Side-chain replacements in a minibinder against a bacterial DUF2147 domain-containing protein

Target sequence: MKFKIALLTIFLTMTVGLNTSFAQQNLVEGFWLTQNERSVIETFKCDEGLCGKIHWIIDGGMTSDSENPDINLKNRPLCNLGILWGFSQNPSNPNVWEGGKIYKADDGDTYSATLSVKDANTLFVRGYVGLPIFGKSQTWTRVSPANYPSCGI

Starting binder, 86 residues: MNNEELAEELERLLEKYYEAYEKGEGLDEEDSERLKEVLSEASKRNLPPEANELLKEAIEDMLEEAIIFGDQEEIDWLKKLQRNRQ

A model of the two together, with the target as the first chain:
């Protein structure tokens, strides 16, 4: 009797893979192809709340931070550059991350931003200078890093 | 401002909004504050039919965006503008 229960217990412990499921429930994190398809941004949890960095750049795309207004930063590589920071999750709508910043390397400017997770594969991004309602919205699409190798390699 | 002047200002600011959108920036602070004022004032008026239809459509579009981004202050403000027009 007791050895049959032990065999059942061993079999049940081999099927517990729940740790990976909990890690994947945060839909705001991942790899996002920008609307113009010229880069992939990796989003991840950080001390500042939610952060993001340039993971992949299209062939022939910008590789240096040449539009940065700071002469000391113009030659830094764009690859792995932190471009999203300071987002806080909205407590009344957990799909929404607000109060953050986005750096747009193509013009060298930093904008205020809001992120909204539409579904598992779709992130809405709103950047603004003035009032948030009059900002510009983009749609970013989730991708696999297997299809978009890190630009750092 | 009379109703004709307000309608012209609304149309001008909405055009600037769409142009700033095409540039990827959105409206700057000055134009944002002005458009917010003009939308609020226009919502209280009987504007010419064409401007009144533009106002209705702009409020509906902005409310859809506000819901997507979960900004309750924006949602409440835009719903107030809809109530003013009734």
């Amino acid at each position: 009797m007791k050895f049959k229960i032990a065999l059942l217990t061993i079999f049940l412990t081999m099927t517990v893979g729940l740790n990976t499921s909990f890690a994947q429930q945060n839909l705001v994190e991942g790899f996002w192809l920008t609307q113009n398809e010229r880069s992939v941004i990796e989003t991840f949890k950080c001390d500042e709340g939610l952060c993001g960095k340039i993971h992949w750049i299209i062939d022939g795309g910008m590789t240096s931070d040449s539009e940065n207004p700071d002469i000391n930063l113009k030659n830094r590589p764009l690859c792995n550059l932190g471009i999203l920071w300071g987002f806080s999750q909205n407590p009344s709508n957990p799909n929404v991350w607000e109060g953050g910043k986005i750096y747009k390397a193509d013009d060298g400017d930093t904008y205020s931003a809001t992120l909204s997770v539409k579904d598992a594969n779709t992130l809405f991004v709103r950047g603004y200078v003035g009032l948030p309602i009059f900002g510009k919205s983009q749609t970013w699409t989730r991708v696999s890093p297997a299809n978009y190798p890190s630009c750092g390699i | 401002m009379n109703n004709e002047e307000l309608a012209e200002e609304l149309e001008r600011l909405l055009e600037k909004y769409y142009e700033a959108y095409e540039k990827g920036e959105g409206l700057d602070e000055e134009d944002s504050e002005r458009l917010k004022e003009v939308l609020s004032e226009a919502s209280k008026r009987n504007l010419p039919p064409e401007a009144n239809e533009l106002l209705k459509e702009a409020i509906e579009d902005m409310l859809e965006e506000a819901i997507i981004f979960g900004d309750q202050e924006e949602i409440d403000w835009l719903k107030k503008l809809q109530r003013n027009r009734q």

The site combines a target strand surface, including Thr114, Ser116, Phe124, Arg126 and Ser137, with an exposed, largely hydrophobic loop from Val129 to Gly135. The helical binder surrounds that loop and reaches onto the strands. All structures and binding effects here are computed predictions, not measurements. Every replacement is in the binder, and each design is built from and compared with the reference, the best sequence so far.

Asp28Lys is predicted to weaken binding. Asp28, in the loop before the binder's second helix, only grazes target Val129 and Gly130. The lysine version cannot be placed reliably on the target, so the cost of this charge reversal has no clear structural explanation.

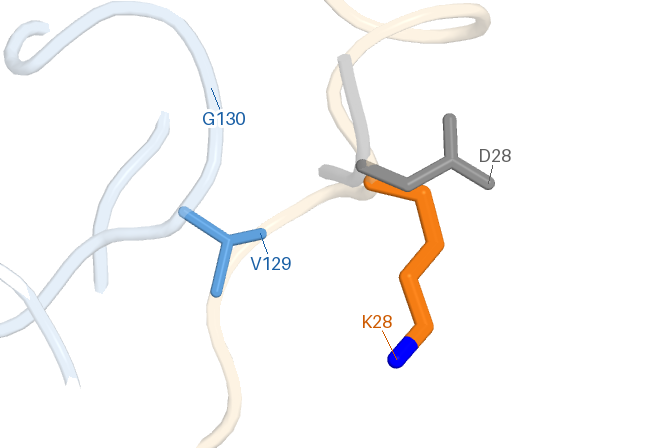
Asp28Lys near target Val129 and Gly130, with the old side chain gray, the new one orange and target residues blue. Dashes in these pictures mark polar contacts in a single prediction; some don't hold up in repeat predictions, and the text doesn't count them.

With Tyr17Gln and Glu33Phe together, predicted binding is about the same. In the first helix, Tyr17 rests against target Phe134, whereas glutamine hydrogen-bonds to the backbone of target Gly135. Glu33 skims target Leu131, and phenylalanine finds no lasting partner. The binder also sits differently, making the individual effects hard to read.

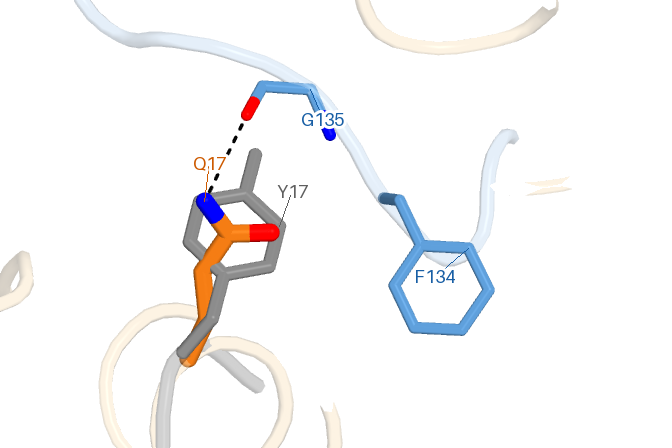
Tyr17Gln beside target Phe134 and Gly135, with the old binder overlaid on the new pose.

Gly26Ala leaves predicted binding essentially unchanged. This loop glycine lies at the fringe of target Phe134, Gly135 and Lys136. The added methyl group meets target Tyr128 and Gly135, so there seems to be room for it but little reward. The starting binder remains the reference.

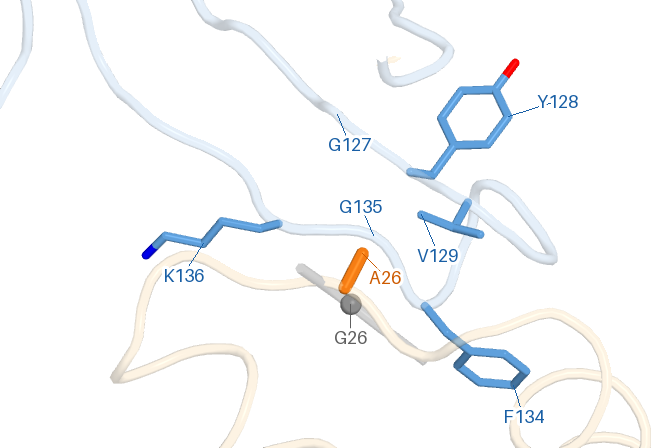
Gly26Ala with target Gly127 through Val129 and Phe134 through Lys136.

Leu35Ala is predicted to strengthen binding. Both residues, in the second helix, touch target Phe134, so the contacts alone do not explain the gain. The smaller, helix-friendly alanine may let the ring settle more comfortably. This design becomes the reference.

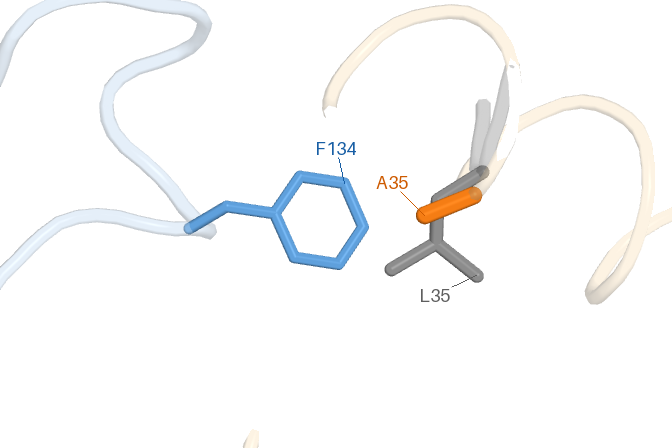
Leu35Ala next to target Phe134.

Phe69Tyr with Glu74Asp is predicted to diminish binding sharply. Phe69, in the third helix, lies across target Thr114, Ser116, Phe124, Val125, Arg126 and Ser137. Tyrosine makes a backbone hydrogen bond with Ser116 but leaves Thr114 and Val125. In the fourth helix, Glu74 forms a salt bridge with target Arg126, which aspartate loses here. The binder shifts, and its Tyr21 gives up a hydrogen bond to target Ser137. Either replacement could be responsible.

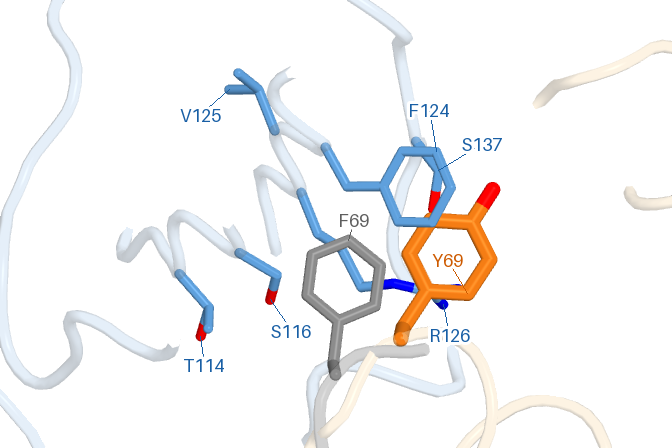
Phe69Tyr among target Thr114, Ser116, Phe124, Val125, Arg126 and Ser137.

For Tyr21Arg with Glu74Gly, predicted binding is much weaker. Tyr21, in the first helix, lies against target Gly135 and Lys136 and hydrogen-bonds to the backbone of Ser137, while arginine merely brushes Gly135. Glycine gives up Glu74's salt bridge and its grip on target Ile133. Separate anchors vanish together, so their shares of the loss are unknown.

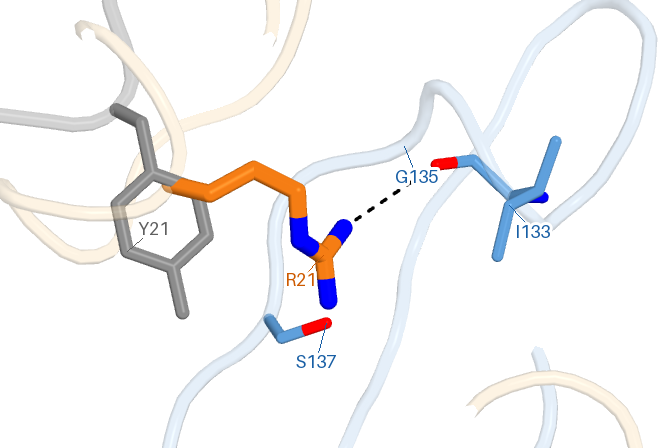
Tyr21Arg near target Ile133, Gly135 and Ser137, with the old binder overlaid on the new pose.

Glu74Asp alone is predicted to weaken binding greatly. Aspartate retains both the salt bridge to target Arg126 and the hydrogen bond to the Ile133 backbone. However, the binder shifts, and its Tyr21 loses its hold on target Gly135 through Ser137. A side chain one carbon shorter may reach the same partners only by pulling the rest of the interface out of place.

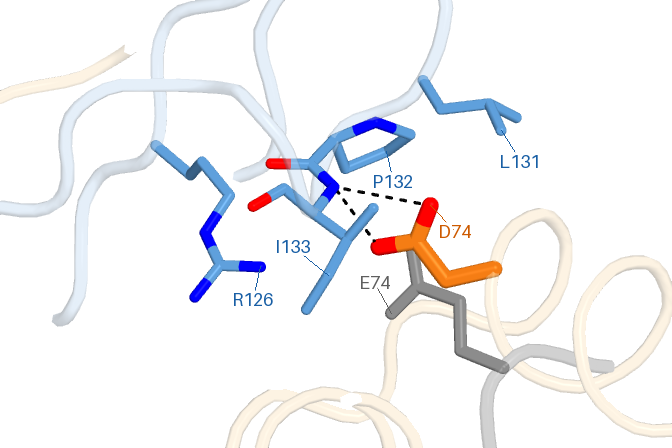
Glu74Asp with target Arg126, Leu131, Pro132 and Ile133.

Met62Val with Phe69Tyr makes predicted binding far weaker. In the third helix, valine keeps methionine's contacts with target Ile133 and Phe134. Tyr69 hydrogen-bonds to target Thr114 but leaves Phe124, Val125 and Ser137, and binder Tyr21 again loses its bond to Ser137. Tyrosine is a suspect, although valine's poor fit to helices could contribute.

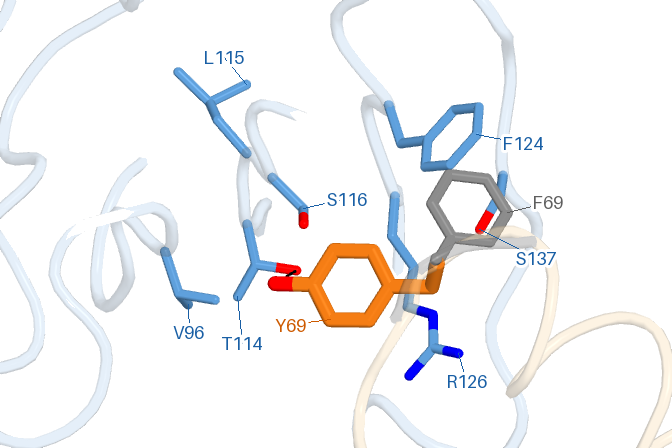
Phe69Tyr near target Thr114, Ser116, Phe124 and Arg126, with the old binder overlaid on the new pose.

Glu29Lys is predicted to diminish binding. Either residue, at the start of the second helix, touches target Gly130. The losses are elsewhere: binder Leu27 drops its backbone hydrogen bond with Gly130, and binder Tyr21 its bond to target Ser137. Positive charge is generally unfavorable at a helix's beginning and may unsettle the preceding loop.

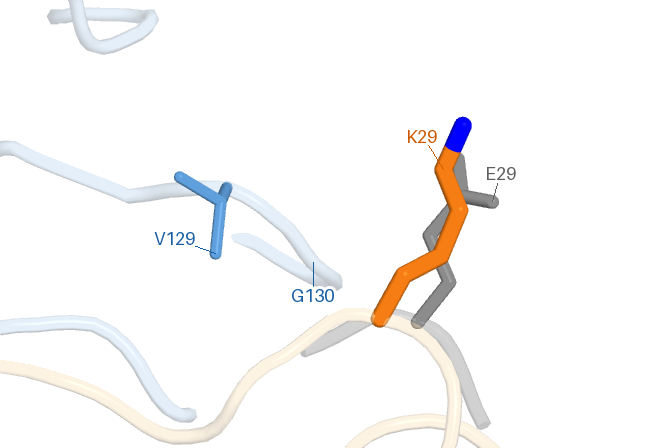
Glu29Lys beside target Val129 and Gly130.

With Phe69Tyr by itself, predicted binding is much weaker. The ring leaves target Thr114 and Val125, and binder Tyr21 slips from target Gly135 through Ser137. A new backbone hydrogen bond with target Ser116 does not compensate. The added hydroxyl probably keeps the ring from seating where phenylalanine does.

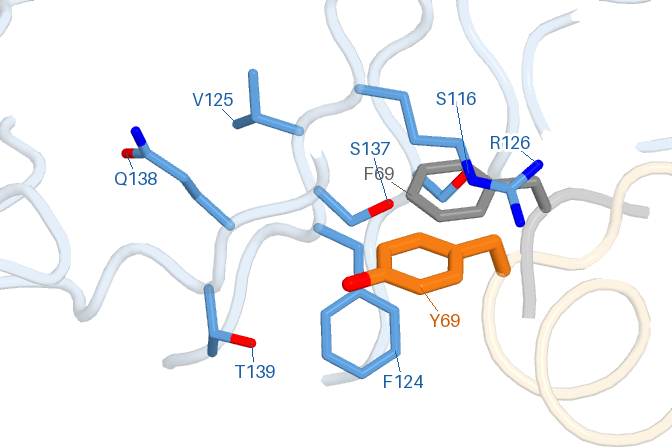
Phe69Tyr with target Ser116, Phe124 through Arg126 and Ser137 through Thr139.

Tyr17His with Glu25Pro is predicted to boost binding. Histidine keeps tyrosine's contact with target Phe134 and hydrogen-bonds to that residue's backbone instead of Gly135's. In the binder loop, proline preserves glutamate's contact with target Tyr111 and adds Gly127, perhaps also stiffening the turn. Neither replacement can be credited alone, and both join Ala35 in the new reference.

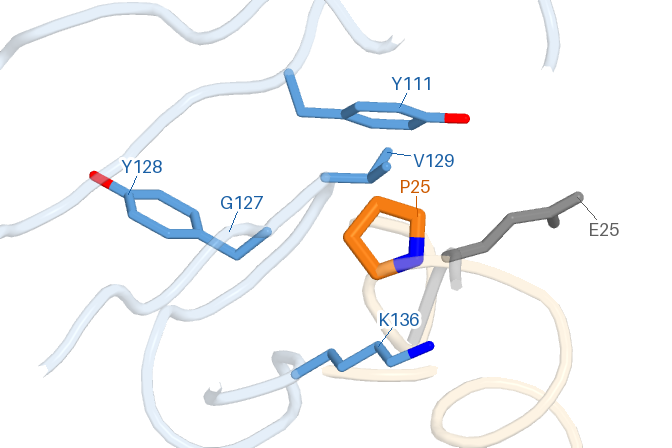
Glu25Pro near target Tyr111, Gly127, Tyr128, Val129 and Lys136.

Ile68Pro with Phe69Tyr is predicted to weaken binding. Proline still touches target Phe124 but lacks Ile68's backbone hydrogen bond with target Ser116. Tyr69 hydrogen-bonds to target Thr139 while abandoning Thr114 through Ser116, Val125 and Arg126. Again, a polar contact seems a poor trade for a well-seated ring.

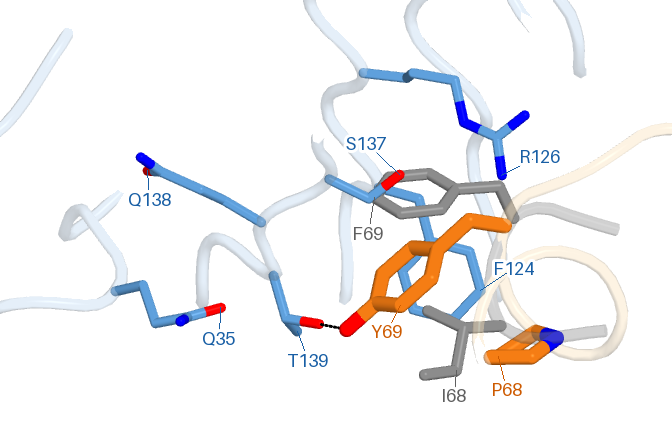
Ile68Pro and Phe69Tyr near target Phe124, Arg126, Ser137 and Thr139, with the old binder overlaid on the new pose.

Phe69Tyr alone, on this newer reference, is predicted to diminish binding severely. Of phenylalanine's target partners, only Phe124 and Ser137 remain, and binder Ile68 loses its bond with target Ser116. The penalty exceeds that of the previous design, suggesting that Pro68 partly accommodates the displaced ring.

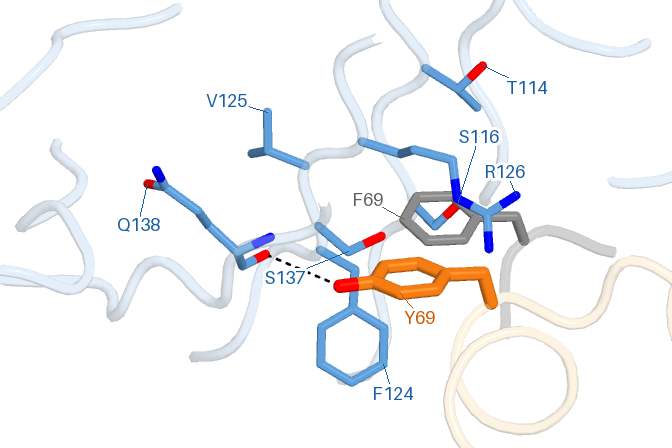
Phe69Tyr amid target Thr114, Ser116, Phe124 through Arg126, Ser137 and Gln138.

For Asp28Ser, predicted binding is weaker. Serine, like aspartate, makes only glancing contact with target Val129 and Gly130, so the contacts offer no explanation. Since lysine also fares worse here, the negative charge may matter, possibly by stabilizing the start of the binder's second helix.

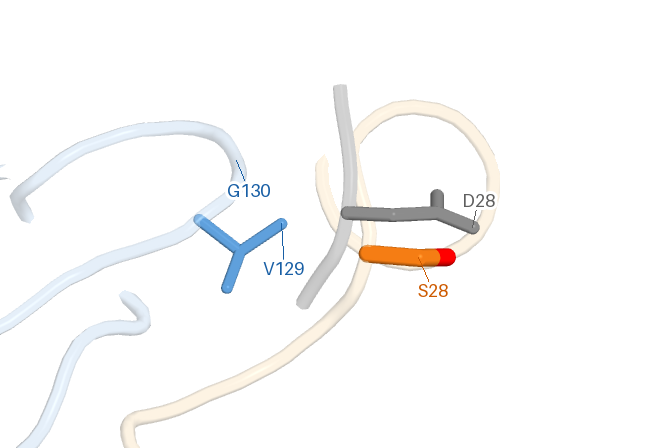
Asp28Ser beside target Val129 and Gly130.

Pro25Glu with Asp71Leu is predicted to weaken binding. The restored glutamate keeps proline's partners, reaches target Tyr128 and Lys136, and forms a salt bridge with target Lys104. Loop residue Asp71 is only just within reach of target Arg126, while leucine leans on target Pro132 and Ile133. These additions do not account for the loss. Lost loop rigidity or the removal of an acid near Arg126 could outweigh them.

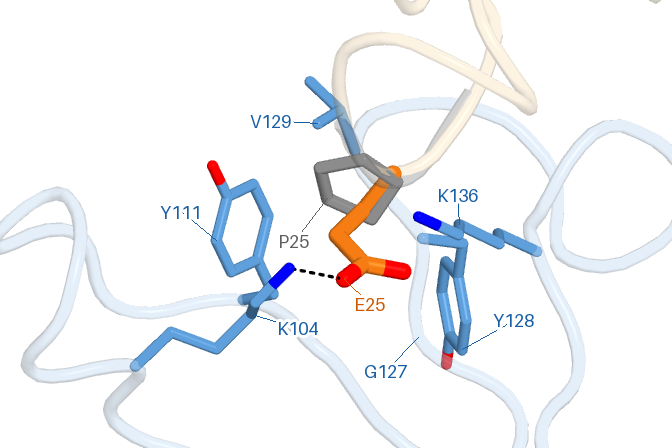
Pro25Glu with target Lys104, Tyr111, Gly127 through Val129 and Lys136.

Phe69Tyr with Glu74Asp, now on the newer reference, gives far weaker predicted binding. Tyr69 moves from target Thr114 and Phe124 toward Pro132 and Ile133. Asp74 still touches Ile133 but loses the hydrogen bond to its backbone and the salt bridge with target Arg126. Binder Glu65 pairs with Arg126 instead, letting go of target Ser137. Both replacements are also predicted to be costly alone.

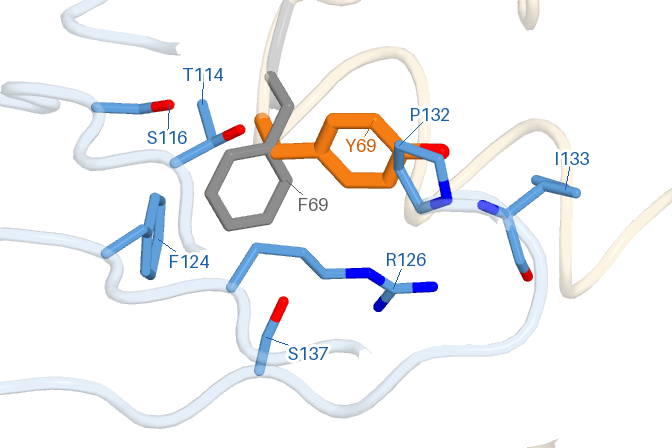
Phe69Tyr with target Thr114, Ser116, Phe124, Arg126, Pro132, Ile133 and Ser137.

The best design overall carries Tyr17His, Glu25Pro and Leu35Ala. Its predicted binding is much stronger than the starting binder's, and its interface is modelled with confidence.

Final binder: MNNEELAEELERLLEKHYEAYEKGPGLDEEDSERAKEVLSEASKRNLPPEANELLKEAIEDMLEEAIIFGDQEEIDWLKKLQRNRQ

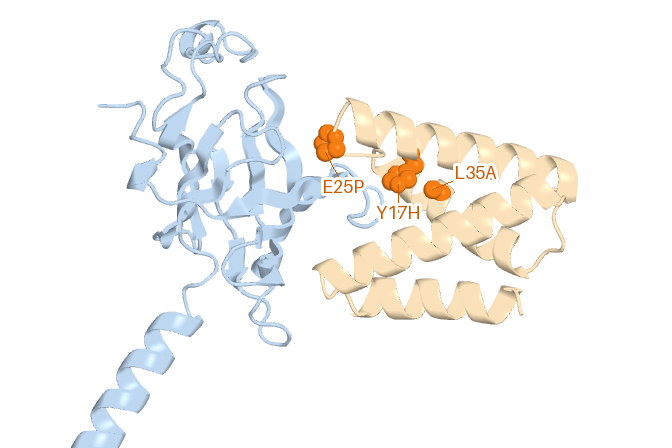
The final complex, with the target pale blue, the binder pale orange and side chains that differ from the start as orange spheres.

The predictions favor a binder that encloses the target's hydrophobic loop while staying anchored on its strands. Around target Phe134 and Ile133, the best design places nonpolar Leu27, Leu39 and Met62, with a small alanine preferred over leucine at 35. Binder Leu27 and Ser32 add hydrogen bonds to the loop's backbone. Histidine at 17 and proline at 25 are favored as a pair.

The clearest preferences are phenylalanine at binder position 69, spanning the strands around target Phe124, and glutamate at 74, long enough to reach target Arg126 and Ile133 without shifting the binder. Aromatic Tyr21 also looks worth keeping, since its bond to target Ser137 disappears in many designs with weaker predicted binding. The predictions argue against a hydroxyl on the ring at 69, a shorter side chain at 74, and removing the acids at 28 or 29. Extra contacts seem to offer little when they displace these anchors.